A binder for this site on Cmr5, a protein associated with the CRISPR type III-B/RAMP module of Gammaproteobacteria, faced a mixed chemical problem. The largely helical surface carried leucine and methionine side chains close to polar and charged ones, and covering the first kind risked stripping water from the second.

Target sequence: MILRNQVIAQSAYSSVVAIKGPENEKKEREELLKNYATIAHKLPTMILQNGLAQATGFLLAKSAKEESVKEKAHTEMLKHLLAAFQEIDGDFKHVQNNEKFHKTIIESNLTQIMRYTREALEIAGWLRRYVQGILKIGPDGNPLEECVKKQEVQR

The starting design was a helical minibinder of 82 residues: SLLDGLLAAIRVFERLERAAADDPLDQALIQYFIRLARAVYRREARGPSPRGRENLAALQSFARDMERILARRIREARRARQ

Backbone model:
Amino acid sequence: MILRNQVIAQSAYSSVVAIKGPENEKKEREELLKNYATIAHKLPTMILQNGLAQATGFLLAKSAKEESVKEKAHTEMLKHLLAAFQEIDGDFKHVQNNEKFHKTIIESNLTQIMRYTREALEIAGWLRRYVQGILKIGPDGNPLEECVKKQEVQR
Amino acid sequence: SLLDGLLAAIRVFERLERAAADDPLDQALIQYFIRLARAVYRREARGPSPRGRENLAALQSFARDMERILARRIREARRARQ
Repeated sequence: MILRNQVIAQSAYSSVVAIKGPENEKKEREELLKNYATIAHKLPTMILQNGLAQATGFLLAKSAKEESVKEKAHTEMLKHLLAAFQEIDGDFKHVQNNEKFHKTIIESNLTQIMRYTREALEIAGWLRRYVQGILKIGPDGNPLEECVKKQEVQR
Repeated sequence: SLLDGLLAAIRVFERLERAAADDPLDQALIQYFIRLARAVYRREARGPSPRGRENLAALQSFARDMERILARRIREARRARQ
């Protein structure tokens, strides 16, 4: 409880390291990682503009079309959001897949959805930071290594 | 009344939105919840809802949580400047 930010950060770190995968698969994973990073950079705005239920519903609809490892960016994002929720919110402790994750969200009352939305924004913030720091991919989907001298905090 | 309470809660969120002007993410979150609170108000104005009092309590509890978060961030910003 006192370490809540650390729990969220550890979950997000593990998730981003996992999707990065081994170095010898870098070329095969390039499109997956670009798509995942694009989602990660847009996700806070999607939640704030459309609400958590619509944001997770959009991700779920897109994930239904994902059949190969190269295509699974939306599937992985939902999985990583759920993994973090399982650690910090008891309502998700026994939620075991992306469909049930979305179902839990759409069945929530006002108290629950306000709590889940704040939690989702915290998780999405850590995921975005690690996409930038571990995957080295910026908001436009391009590698940050080309902009290594540019500070992320300022433009 | 319930509707008066909902209007009062919305006004609290509007004050919090102005107080959060230094943090665009906080401001955007409060703006989203103002939209949600107004939708709750409009629903209750059309007729009694079994969740009306529960929804009011939820909005009030969230407003208190946001006040604590904003107060903490203001203190942290002052310490960073000293």

Every structure and change in binding described here was predicted by computation, and none was observed experimentally. Each round made replacements in the current lead, meaning the best binder up to that point.

## Round 1: Phe33Arg/Phe62Ile

Binder residues Phe33, in helix 2, and Phe62, in helix 3, both rested against target Met114. Replacing them together sent computed binding down, and the starting design remained the current lead. The variant could not be placed reliably on the target. A charge beside the nonpolar methionine may have been unfavorable, though the two effects could not be separated.

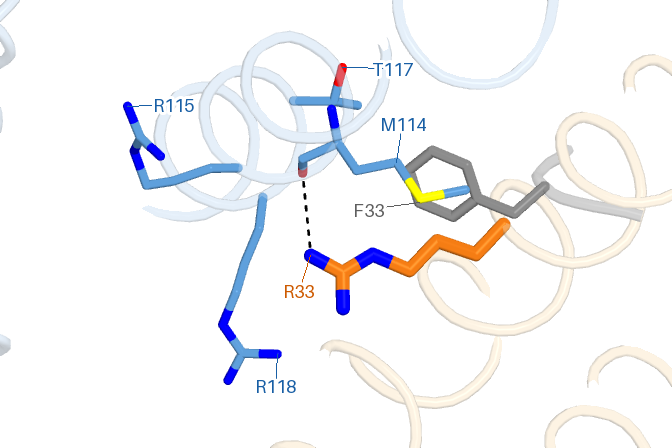
Phe33Arg is shown with the old side chain in gray, the new one in orange, and target Met114, Arg115, Thr117 and Arg118 in blue. Throughout, dashed lines are the polar contacts of just the one model drawn; the text follows the consensus of the predictions, so the two can differ.

## Round 2: Tyr32His/Phe33Lys

In binder helix 2, Tyr32 lay against target Leu48 and Gly51, while Phe33 covered target Met114. The double replacement underperformed in silico and gave no dependable bound structure. Exchanging two large rings for more polar groups probably removed useful nonpolar surface.

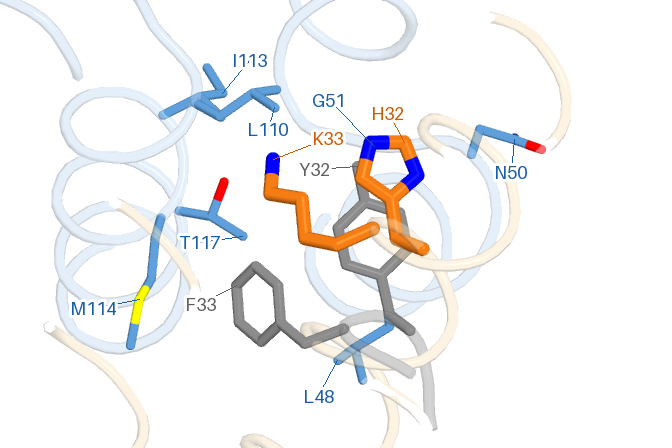
Tyr32His/Phe33Lys is shown near target Leu48, Gly51 and Met114.

## Round 3: Ala28Gly/Met66Glu

The binder's Ala28, in helix 2, only grazed target Leu48, and its Met66, in helix 3, had no consistent partner. Computed binding rose sharply, making this variant the current lead. Gly28 stayed marginal, but Glu66 formed a salt bridge with target Arg118, which binder Phe62 now touched too. The charge pair was the likelier explanation, although neither replacement was tried alone.

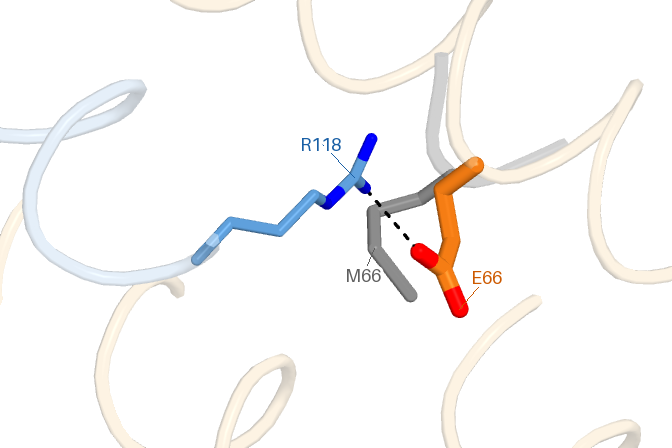
Met66Glu is shown with target Arg118.

## Round 4: Gly28Lys/Phe33Gln

Binder Gly28 sat just within reach of target Leu48, and Phe33 now contacted target Met114 and Thr117. With both replaced, computed binding fell steeply, and no convincing complex emerged. Loss of the ring at position 33 was again a plausible cause, but the added lysine may have contributed.

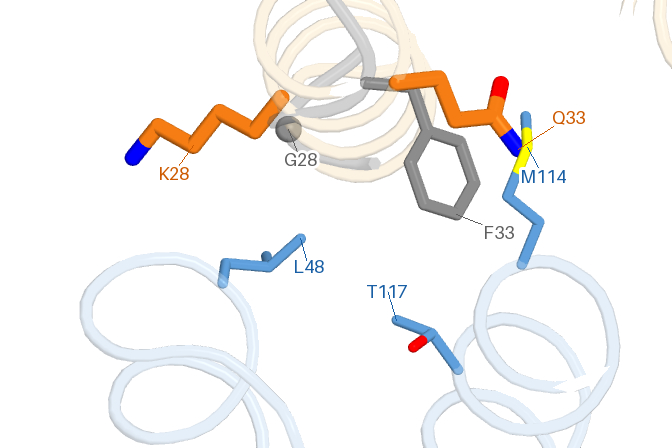
Gly28Lys/Phe33Gln appears beside target Leu48, Met114 and Thr117.

## Round 5: Asn55Val

Asn55, in binder helix 3, leaned on target Leu110. The valine variant underperformed by a wide margin in silico and had no reliable placement. Although valine might seem a natural partner for leucine, the amide's polarity or shape may have mattered in a way the contacts did not reveal.

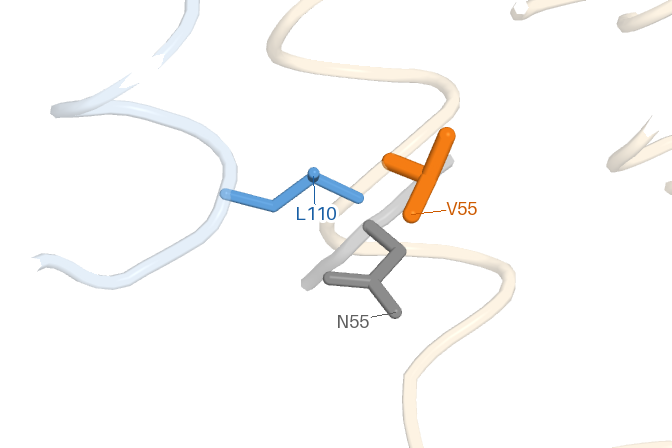
Asn55Val is drawn with target Leu110.

## Round 6: Leu59Ile

Leu59, in binder helix 3, spanned target Leu110 and Met114. Its isomer left computed binding essentially unchanged and was not carried forward. Ile59 kept only the Leu110 contact, while binder Phe62 gained target Arg115 and binder Phe33 lost target Thr117. A hydrophobic side chain of the same size apparently sufficed.

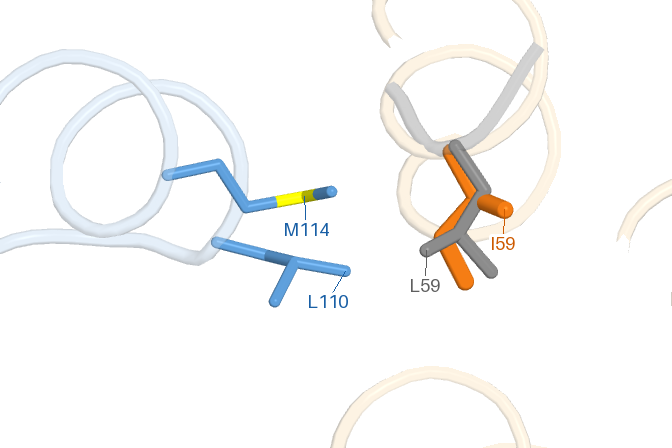
Leu59Ile is shown beside target Leu110 and Met114.

## Round 7: Leu25Phe

From binder helix 2, Leu25 brushed target Pro44, Leu48 and Leu121. Phenylalanine performed about equally in silico, so leucine stayed. The ring settled against target Leu121, while binder Phe33 lost target Thr117. Extra packing at this edge seemed to offer little net benefit.

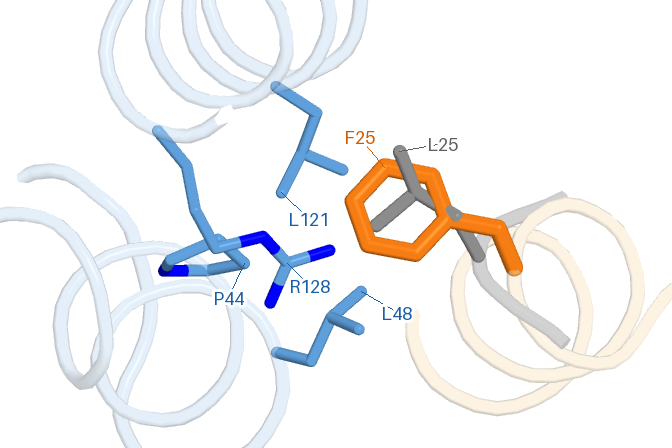
Leu25Phe appears with target Pro44, Leu48, Leu121 and Arg128.

## Round 8: Ala58Tyr

Ala58, in binder helix 3, sat against target Leu110 and Thr111. Tyrosine drove computed binding far down, leaving the bound arrangement uncertain. A space that suited a methyl group probably could not hold a phenol ring.

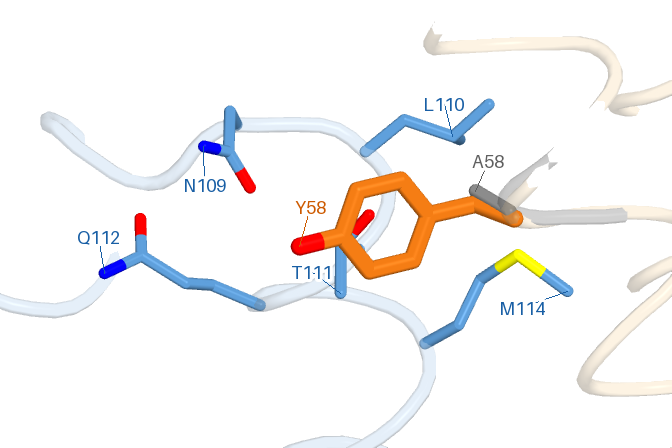
Ala58Tyr is laid onto the earlier design's pose, near target Asn109, Leu110, Thr111, Gln112 and Met114.

## Round 9: Leu29Asp

Leu29, in binder helix 2, contacted target Arg118 and Leu121. The aspartate variant heavily underperformed the current lead in silico and yielded no trustworthy complex. Any attraction to the arginine was probably outweighed by lost hydrophobic packing and the cost of burying a carboxylate.

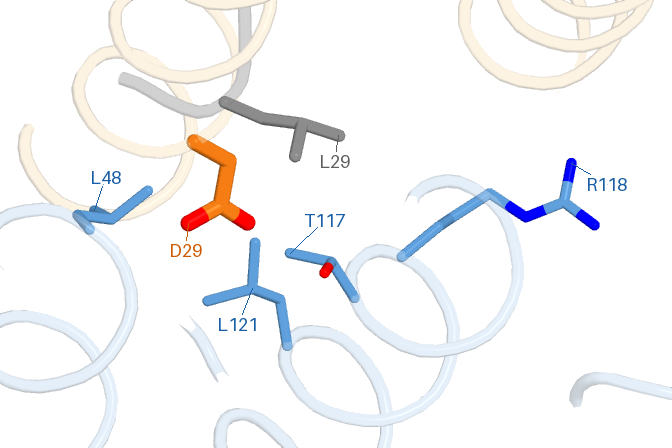
Leu29Asp is shown among target Leu48, Thr117, Arg118 and Leu121.

## Round 10: Asn55Trp

This replacement put an indole where binder Asn55 met target Leu110. Computed binding dropped a long way, and no well-defined binding mode was found. Crowding was possible, but the similar result with small valine suggested that losing asparagine was itself costly.

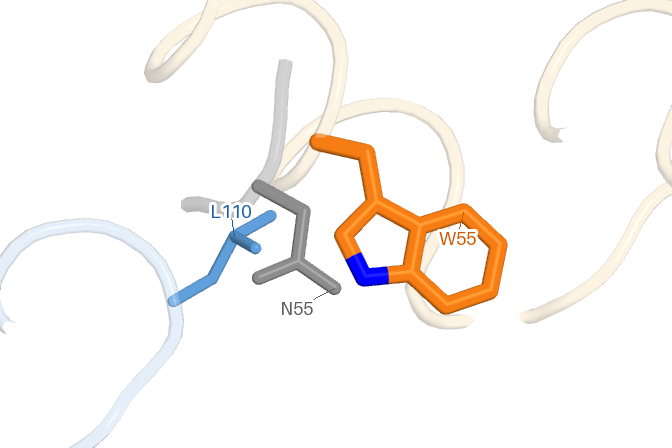
Asn55Trp appears next to target Leu110.

## Round 11: Asp65Glu

Asp65, in binder helix 3, made only glancing contact with target Arg118. The glutamate variant outperformed the current lead in silico and took its place. Glu65 still hardly reached the arginine. Binder Phe62 gained target Arg115 and binder Phe33 lost target Thr117, but the same exchange had brought no benefit in round 6, so the contacts did not explain the gain. Glutamate's greater preference for helices may have helped.

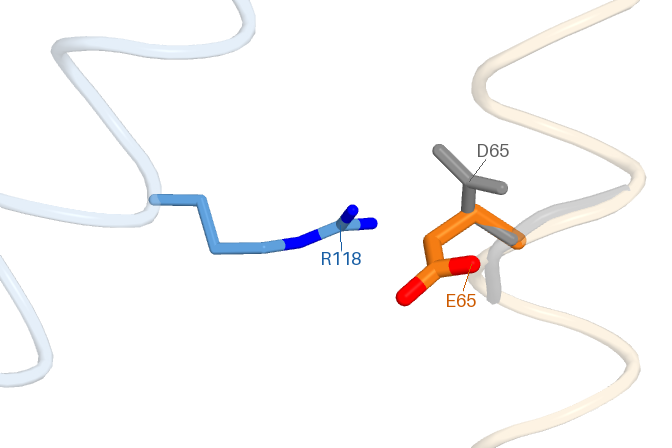
Asp65Glu is drawn with target Arg118.

## Round 12: Leu29Gln/Phe33Met

Binder Leu29 lay across target Arg118 and Leu121, and Phe33 rested on target Met114. Computed binding went down substantially. Both new side chains kept those partners, though binder Phe62 lost target Arg115. A polar amide and a flexible thioether presumably packed less well than the originals, with the share of each unknown.

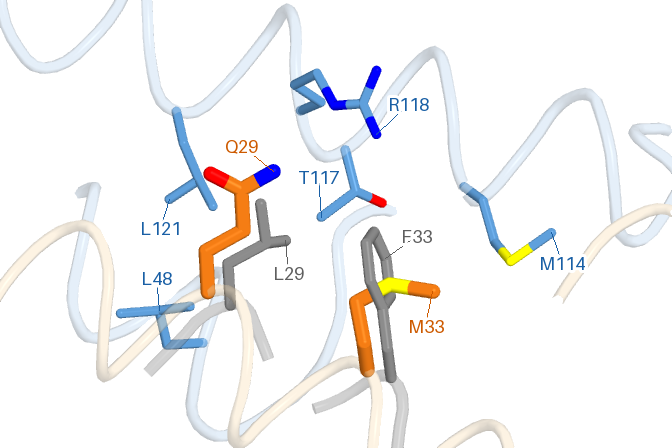
Leu29Gln/Phe33Met is shown with target Leu48, Met114, Thr117, Arg118 and Leu121.

## Round 13: Tyr32Ala

In the current lead, Tyr32 covered target Gly51 and Thr117. Trimming it to alanine lowered computed binding. Ala32 merely skimmed target Leu48, suggesting that a methyl group was too short to cover the ring's patch.

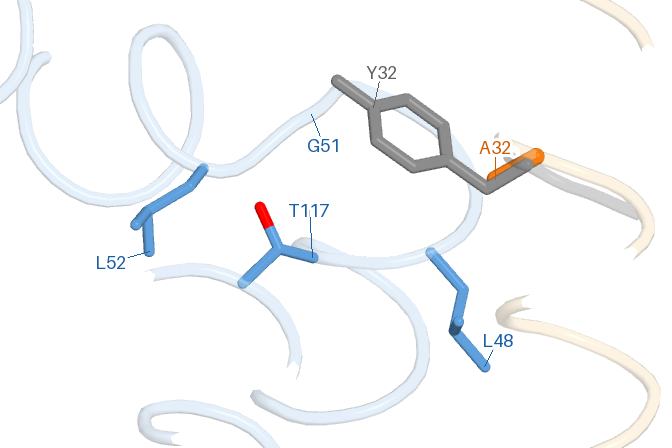
Tyr32Ala appears near target Leu48, Gly51, Leu52 and Thr117.

## Round 14: Asn55Leu

Binder Asn55, still against target Leu110, was exchanged for a nonpolar residue of similar size. The variant underperformed severely in silico, and its position on the target was unresolved. With three hydrophobic replacements faring alike, polarity looked more important here than size.

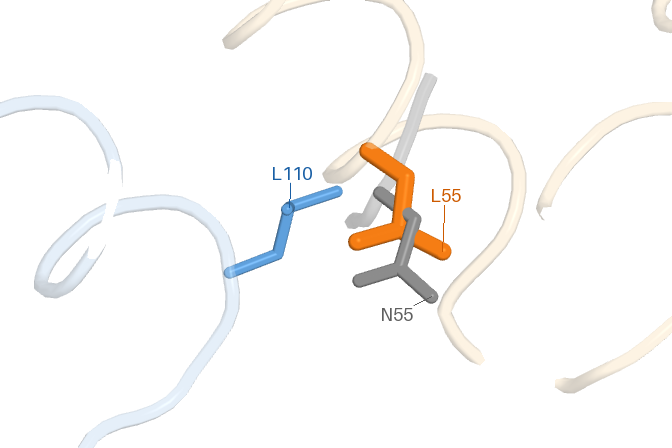
Asn55Leu is shown beside target Leu110.

## Round 15: Leu36Met

Leu36 reached from binder helix 2 to target Leu110. A large fall in computed binding followed its replacement. Met36 touched target Leu110, Ile113 and Met114 only lightly, and binder Phe62 lost target Arg115. Leucine's compact, branched shape probably fitted better than the flexible chain.

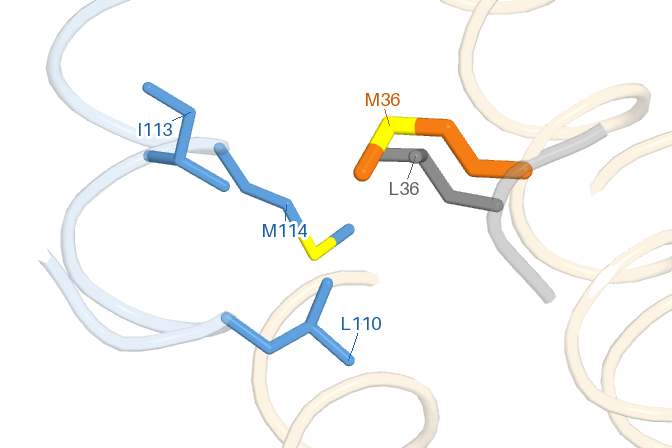
Leu36Met is drawn with target Leu110, Ile113 and Met114.

## Round 16: Glu66Arg

This replacement reversed the charge of binder Glu66, the salt-bridge partner of target Arg118. Computed binding went down. Arg66 found no lasting contact, binder Leu36 and Phe62 lost target Leu110 and Arg115 respectively, and binder Phe33 regained target Thr117. The result supported the idea that an acid here was useful.

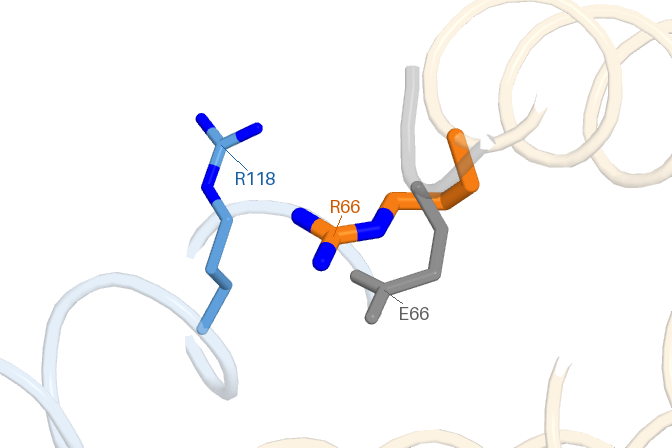
Glu66Arg appears with target Arg118.

## Round 17: Glu54Leu

Glu54, in binder helix 3, lay at the fringe of the site, just touching the target's loop residue Asn109. The leucine variant underperformed in silico. Leu54 had no regular target partner, but so small a contact change hardly explained the result. This position may have preferred a charged, well-hydrated side chain.

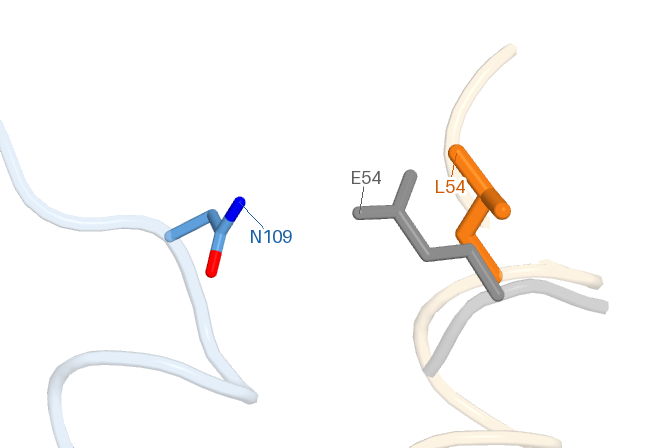
Glu54Leu is shown near target Asn109.

## Round 18: Leu25Asp/Leu36Phe

Binder Leu25 lightly touched target Pro44 and Leu48, while Leu36 pressed on target Leu110. Together the replacements sent computed binding sharply down. Asp25 grazed target Leu121 and Phe36 kept the Leu110 contact, but binder Tyr32 and Phe62 lost target Thr117 and Arg115 respectively. The charge near a nonpolar edge, the bulkier ring, or both could have been responsible.

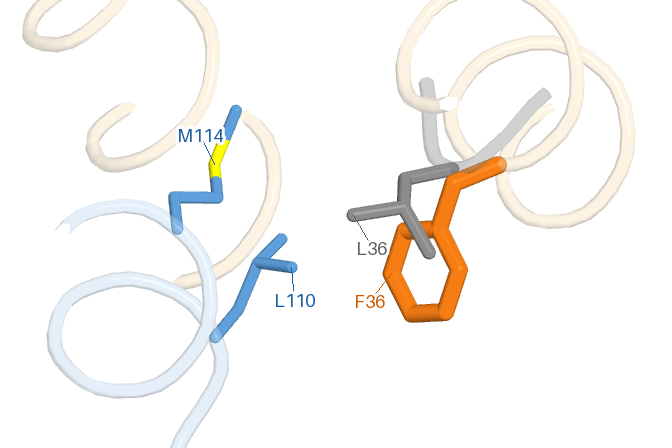
Leu36Phe is drawn beside target Leu110 and Met114.

## Round 19: Phe62Gly

Phe62, in binder helix 3, contacted target Met114, Arg115 and Arg118. Removing its side chain raised computed binding greatly, and the variant became the current lead. Gly62 scarcely touched target Met114, but Phe13 from binder helix 1 now packed against that residue. Binder Asp26 formed a salt bridge with target Arg118 and binder Leu29 gained target Thr117, while binder Leu36 lost target Leu110. Despite its own contacts, the ring may have kept the rest of the binder from seating closely.

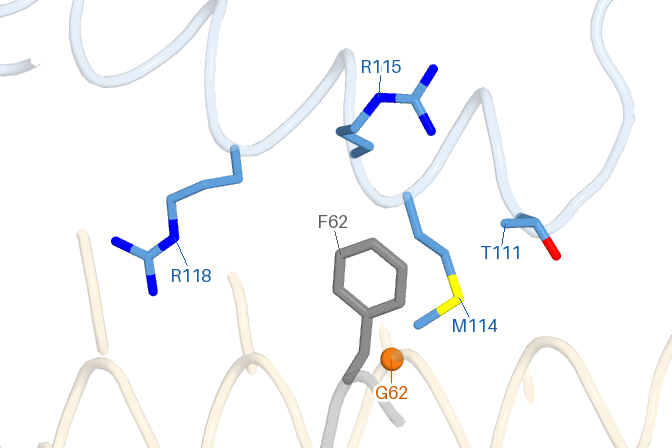
Phe62Gly is shown with target Thr111, Met114, Arg115 and Arg118.

## The resulting design and the target's preferences

The best design overall carried Ala28Gly/Phe62Gly/Asp65Glu/Met66Glu. It far outperformed the starting design in silico, and its interface was predicted with confidence.

Final sequence: SLLDGLLAAIRVFERLERAAADDPLDQGLIQYFIRLARAVYRREARGPSPRGRENLAALQSGAREEERILARRIREARRARQ

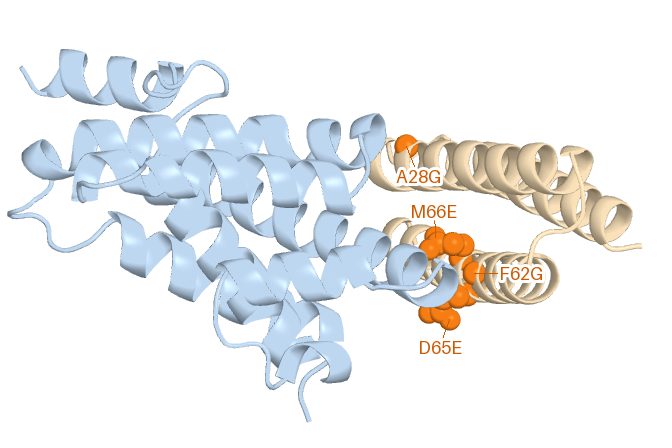
The whole final complex is shown with the target in pale blue, the binder in pale orange, and side chains that differ from the start as orange spheres.

The predictions favored a hydrophobic center on the binder. Phe13, Phe33 and Leu59 gathered around target Met114, Leu29 covered target Thr117, Arg118 and Leu121, and Tyr32 lay over target Leu48, Gly51 and Thr117. Binder Arg35 added a hydrogen bond to the backbone of target Leu48. Near target Leu110, the preferred binder residues were a small alanine at 58, a polar asparagine at 55 and leucine at 36, although Leu36 had lost its contact in the final model.

Around target Arg118, the predictions favored acids. Binder Asp26 and Glu66 formed salt bridges to it, Ile69 packed alongside, and glutamate did better than aspartate at 65. Binder Arg73 paired with target Glu122 but also sat near the like charge of target Arg118. The roles of binder positions 13, 26, 35, 69 and 73 rested on the modelled structure alone, since none was varied.

The models tolerated Leu59Ile and Leu25Phe, and strongly preferred glycine to phenylalanine at binder position 62. The binder changes they disfavored were hydrophobic residues at 54 or 55, a large ring at 58, methionine at 36, truncation at 32, an acid at 29 and a positive charge at 66. Every variant that gave up Phe33 also lost computed binding, though always alongside another replacement. Overall, the predictions favored closely fitted nonpolar side chains over the target's methionine and leucines, acids within reach of its Arg118, and little bulk at binder positions 58 and 62.